Q: The target is a bacterial methylmalonyl-CoA epimerase, and the site mixes hydrophobic side chains with histidines, glutamates and lysines. How can a helical minibinder cover the greasy parts while satisfying the polar groups among them?

The target sequence: MKILGIEHIGIAVEDTENRSPFWEHVLGINRTTTEIVEHEGVKTDIYNTGKGKVELLKSISDDSTIEKFLNKKGEGIHHVCFEVDNIKQAIIELKEKNISIVSENPSIGAEGYKIVFIHPKSTGGVLVELAEKTT

The starting binder: SDRVLDEEDRERFKERLRRMKENFEDLYDEFIAVASDANIDDLTSLRELFNSVLDFIFDELENDPDLTEDEVEDLIFFLIILIRRLLRFYRNQ

Backbone model:
């Protein structure tokens, strides 16, 4: 596999309104999208640098996975996604190296990405996804 | 602070996974009912991926005695990523 770059970094924050001035006004990175998964209590603000994205992850419930992360670890980097040239080849190579993959069916990603999730035991507890841009 | 899950924890996570599956299926059913022919394959594949990750997490909860709370929360976040993709797909038609 060839790593093409960082597709995005997810950052857990206590409040997106308090943190957005740094990204928008100090760094000058525009917010392109906000996504809410209501049932799971997660709000994501997406900032596109042109060479990768920053996602600010806020909890909007008292028991979301992001709330639990914040309570244990505070604000900080939550996960990373790397863009790869060929997801099927990446799966073959990961398997050959005995890396645990959560899903071996890479066939879908809305917005033109195929996705593979790496088990956190294989990365020392770092949450990692691999993505191939299909378009 | 990262602790190995006990039996009560595992049952609570399984219940949470069942609710996540129900919520995903409700959204999926709503979107597939209005999907164009061109989009049906992508939605079907996304549902298959969600179920595959869900089944993996159930298997881990049943069969890995060393599974930790942080590991399960990380795995559940993968399901949340897939829910975001489902919602994004519907909005970006």

A: It has to match shape and charge together. Every structure and binding effect here is computed, and none is measured. Each trial is compared with the template, the best design so far, and mutations are always in the binder.

Q: Trial 1 makes R84H and R88S. R84 forms salt bridges with target E35 and E55, and R88 with target E35 and E111.

A: The variant is predicted to bind far worse. H84 merely rests against target E35 and V37, and S88 hardly reaches the glutamates. Losing long, positive side chains beside an acidic patch probably explains it.

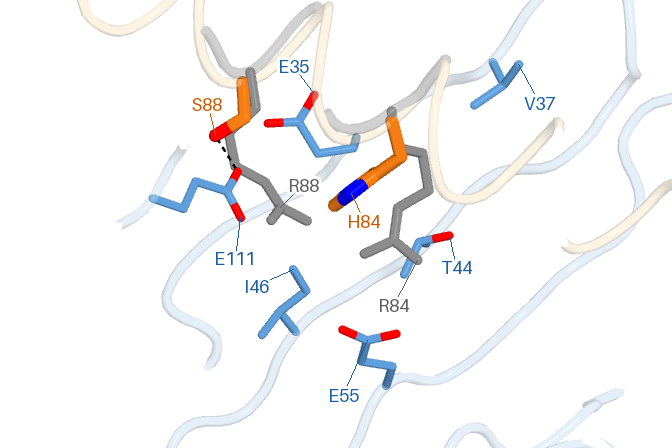
R84H and R88S near target E35, E55 and E111, with old side chains gray, new ones orange and target residues blue. Here and below, any dashes link polar atoms that lie close in one sampled model; only those that persist from model to model count as bonds in the text.

Q: Trial 2 makes N23L, F77W and L87D. N23 touches target H39, L87 touches target V37, and F77 sits among target L57, T65, I66, H78, H79 and L127.

A: The set is predicted to be damaging. L23 keeps its contact, and W77 keeps its neighbors while adding target V42 and a hydrogen bond to H79. D87 leaves target V37, a plausible cost, though no mutation is isolated.

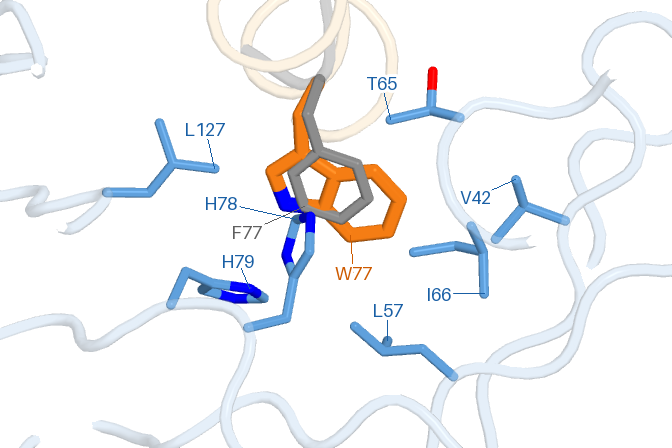
F77W among target V42, L57, H79 and L127.

Q: Trial 3 pairs E71K, where the glutamate lies against target P120 and K121, with F77E in that same pocket.

A: This is computed to be strongly unfavorable. No reliable binding pose emerges, so the new contacts are unknown. Burying a carboxylate and placing lysine near target K121 could both hurt.

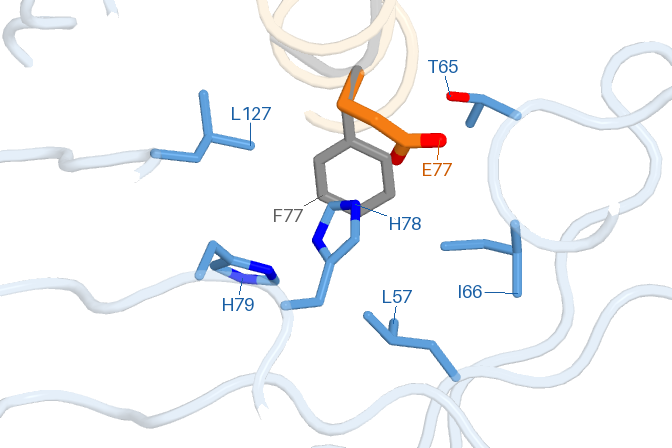
F77E, overlaid on the earlier design's pose, near target L57, I66 and L127.

Q: Trial 4 makes L49Q and F78A. L49 touches target I108, and F78 touches target V102, F117, I118 and L127.

A: The pair is predicted to bind better and becomes the template. Q49 lies against target P106 and hydrogen-bonds to S107 and the backbones of S107 and I115. A78 retains only target F117. The amide may suit exposed backbone groups, or the alanine may let the helix settle.

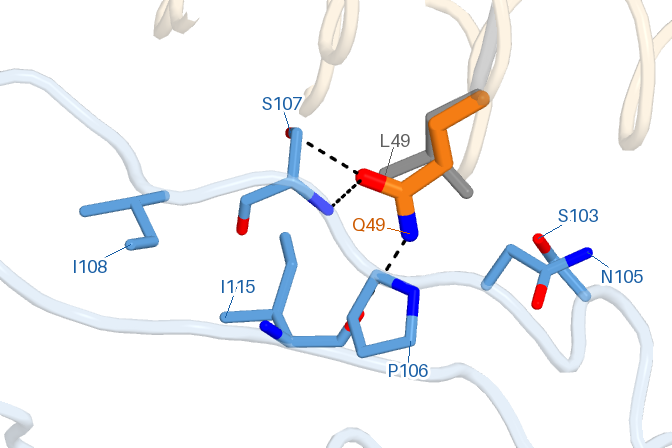
L49Q beside target P106, S107, I108 and I115.

Q: Trial 5 makes I57T and D74Q. I57 has no stable target contact, and D74 touches target P120 and L127.

A: Predicted binding is about the same, so the template stays. T57 remains out of contact. Q74 adds hydrogen bonds to target H78 and the backbones of H78 and G125, while binder F77 loses target T65, perhaps offsetting them.

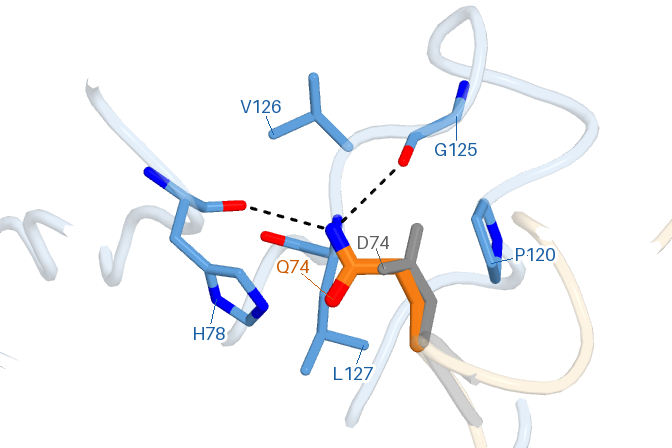
D74Q near target H78, P120, G125 and L127.

Q: Trial 6 makes F56Y, R84Y and F89I. F56 touches target V102 and H119, R84 pairs with target E35 and E55, and F89 covers target G109 and A110.

A: These are predicted to be severely damaging. Y56 adds target I101, but Y84 forms no salt bridges and I89 loses steady contact. The missing charge is again a likely cause.

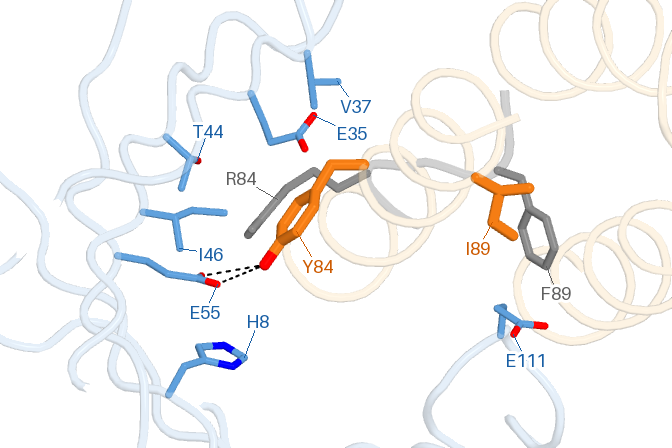
R84Y and F89I with target E35, V37, E55 and E111.

Q: Trial 7 makes N23L, L46T and F77Q. N23 touches target H39, L46 touches target S107, and F77 fills its pocket.

A: The result is predicted to bind much worse. L23 keeps its partner, T46 loses its own, and Q77 no longer reaches target L57, I66 or H79. A polar amide seems a poor substitute for the ring.

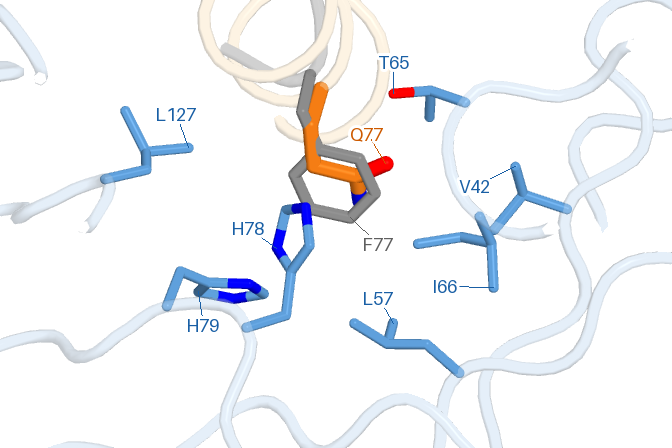
F77Q among target L57, I66, H79 and L127.

Q: Trial 8 makes R84N, at the salt bridges to target E35 and E55, and F89H, over target G109 and A110.

A: The combination is computed to be unfavorable. N84 hydrogen-bonds to target E35 but misses E55, and H89 keeps only target A110. A short neutral amide apparently cannot replace the arginine, though H89 may share the cost.

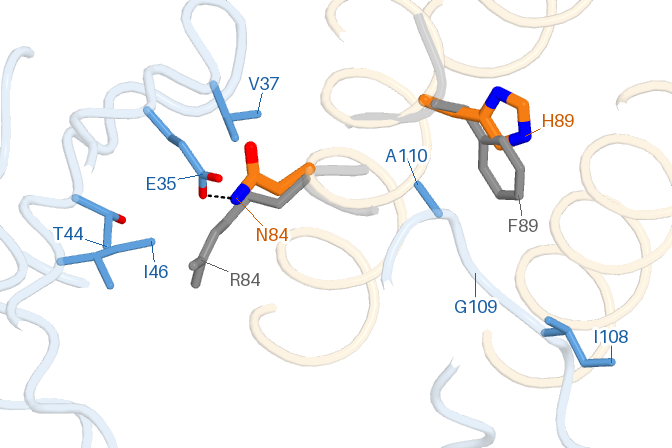
R84N and F89H near target E35, V37, G109 and A110.

Q: Trial 9 makes S52A and F56L. S52 grazes target V102 and S103, and F56 touches target V102 and H119.

A: Both together are predicted to be tolerated, without displacing the template. A52 grazes target S103 and L56 keeps V102. Binder E60 and L75 now lean on target H119, possibly covering for the ring.

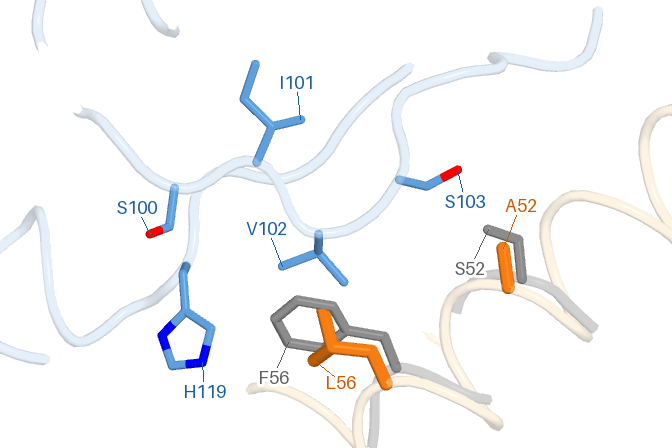
F56L and S52A beside target V102, S103 and H119.

Q: Trial 10 makes N23Y, Q49H and A78M. N23 touches target H39, Q49 hydrogen-bonds to target S107 and I115, and A78 touches target F117.

A: Predicted binding hardly changes. Y23 keeps its partner, H49 contacts target P106 and I115 without hydrogen bonds, and M78 adds target V102 and L127. Extra packing may balance the lost bonds.

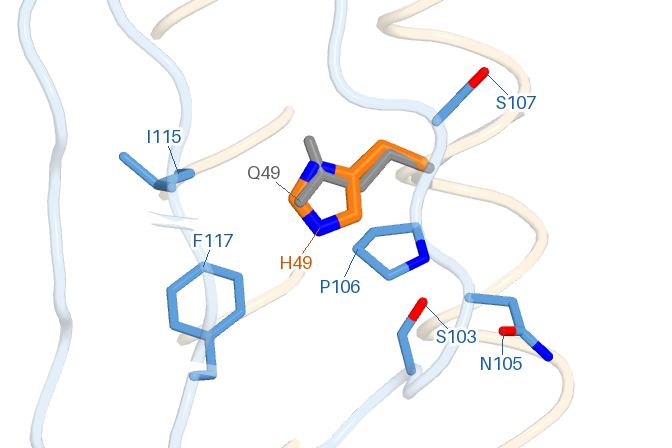
Q49H near target P106, S107 and I115.

Q: Trial 11 makes E73Y and I83L. E73 hydrogen-bonds to target T65 and pairs with K68, while I83 touches target V37.

A: The swap is computed to be neutral. Y73 simply lies against target T65 and K68, and L83 keeps V37. The lost salt bridge may be worth little because water competes for it.

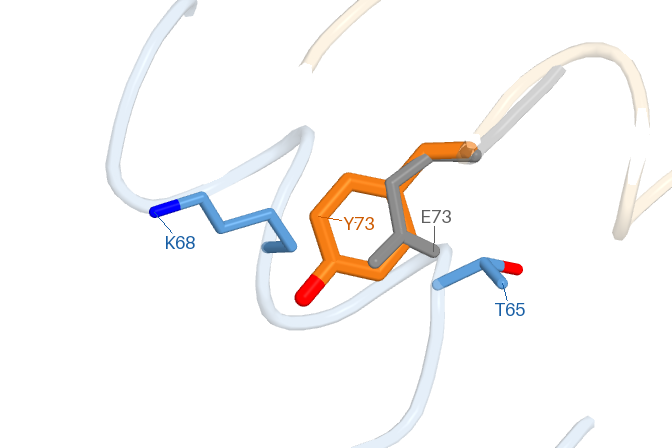
E73Y beside target T65 and K68.

Q: Trial 12 makes E62D, D74Q and R85D. E62 has no steady contact, D74 touches target P120 and L127, and R85 touches target I115 and hydrogen-bonds to the Y113 backbone.

A: The trio is predicted to be advantageous and becomes the template. D62 stays out of contact, Q74 bonds to target H78 and G125 as before, and D85 meets target G109 and hydrogen-bonds to the A110 backbone. Since D74Q gave no gain alongside I57T, D85's grip on this loop may matter, but it is not isolated.

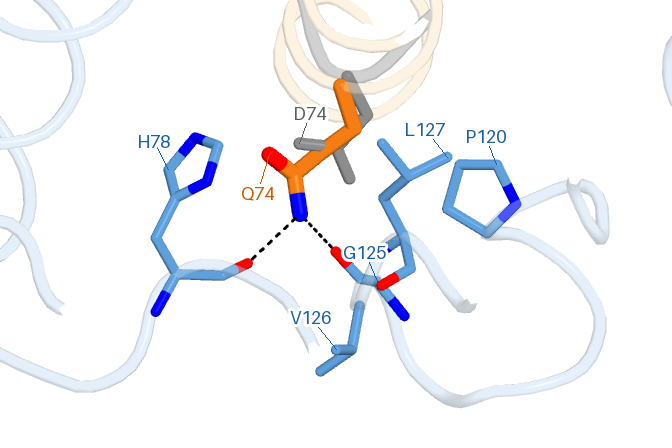
D74Q near target H78, P120, G125 and L127.

Q: Trial 13 makes D2G and N23Y. D2 brushes target K72, and N23 touches target H39.

A: They are predicted to be tolerated, with no clear gain. G2 has no steady contact and Y23 keeps target H39, suggesting undemanding positions.

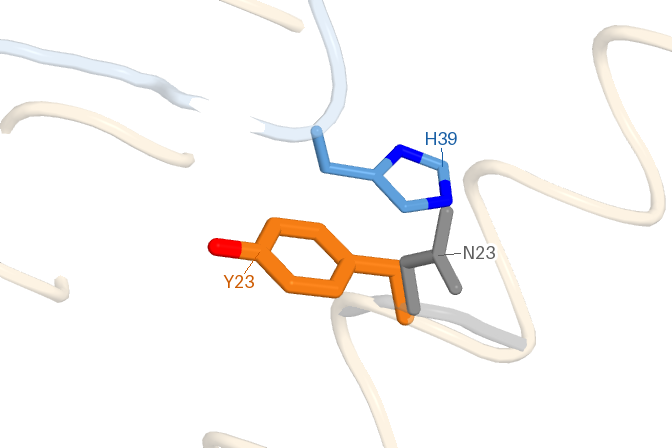
N23Y beside target H39.

Q: Trial 14 makes Q49H, E60D and Q74M. Q49 hydrogen-bonds to target S107 and I115, E60 to target H119, and Q74 to target H78 and G125.

A: This variant is predicted to bind about as well. H49 still bonds to target S107, and D60 to H119. M74 trades hydrogen bonds for packing on target F69 and H78, so either chemistry seems to fit.

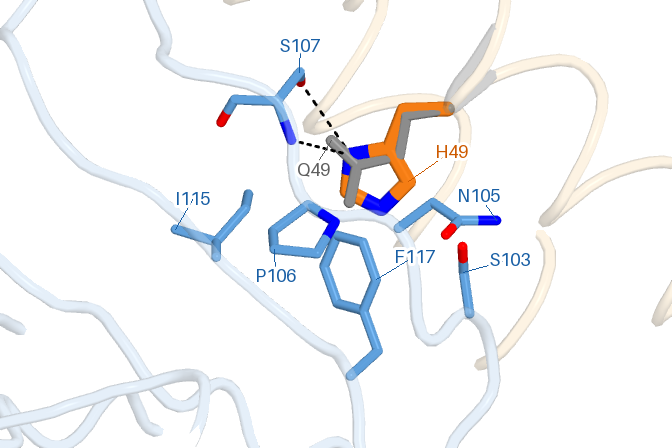
Q49H near target P106, S107 and I115.

Q: Trial 15 makes L46V, D70R and F77L. L46 skims target S107, D70 pairs with target K72 and K73, and F77 occupies its pocket.

A: This design is predicted to bind worse. V46 still skims its partner. R70 bonds to the target G125 backbone but brings positive charge near K73, and L77 falls short of target L57 and I66. Repulsion and an underfilled pocket could each contribute.

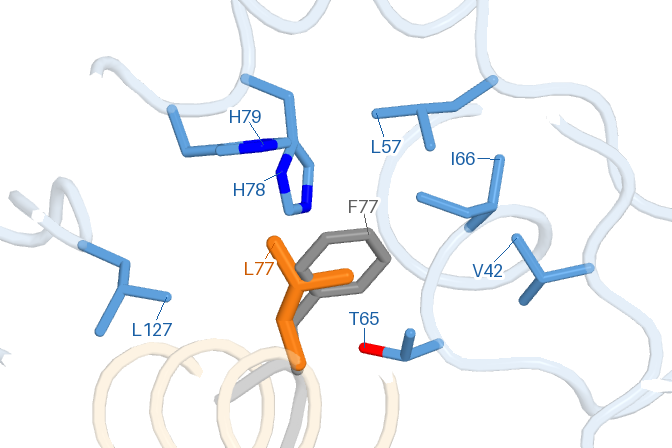
F77L among target L57, I66, H79 and L127.

Q: Trial 16 makes D2G, Q49H and E60D. The old residues brush target K72, bond to target S107 and I115, and bond to target H119, respectively.

A: The effect is computed to be negligible. G2 makes no steady contact, while H49 and D60 keep hydrogen bonds to target S107 and H119, which probably preserves the fit.

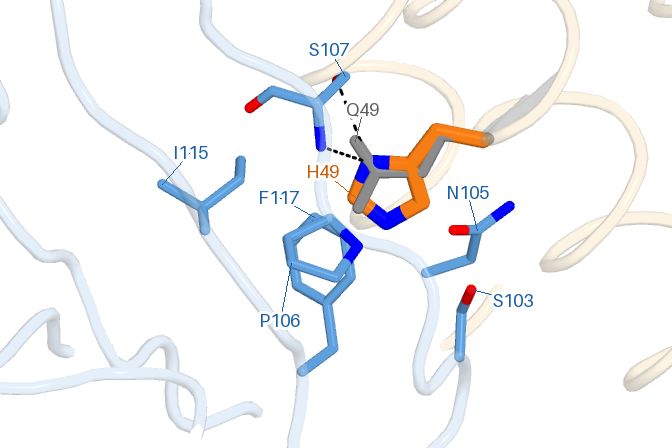
Q49H beside target P106, S107 and I115.

Q: Which design is best overall?

A: The template from trial 12, carrying L49Q, E62D, D74Q, F78A and R85D. It is predicted to bind far better than the start, with a confidently modelled interface.

Its sequence: SDRVLDEEDRERFKERLRRMKENFEDLYDEFIAVASDANIDDLTSLREQFNSVLDFIFDELDNDPDLTEDEVEQLIFALIILIRDLLRFYRNQ

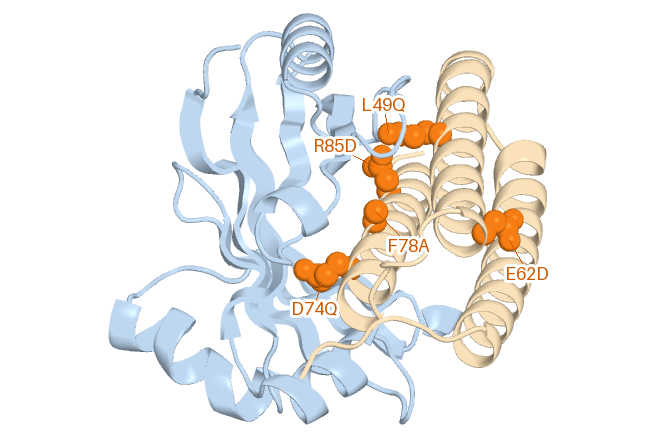
The final complex, with the target pale blue, the binder pale orange and side chains that differ from the start as orange spheres.

Q: What does this target want from a binder?

A: The predictions favor phenylalanine at binder position 77, reaching target L57 and I66, and arginines at 84 and 88, facing target E35, E55 and E111. They favor an acid at 70 near target K72 and K73, and hydrophobic side chains at 87 and 89 against target V37 and A110.

Glutamine or histidine at binder position 49 and aspartate at 85 suit the target loop from P106 to A110. Position 74 accepts glutamine or methionine, and 78 need not be large.

The predictions argue against polar or smaller residues at binder position 77, removing the charge at 84, and positive charges beside the target's lysines. Because mutations always came in groups, each preference is an inference.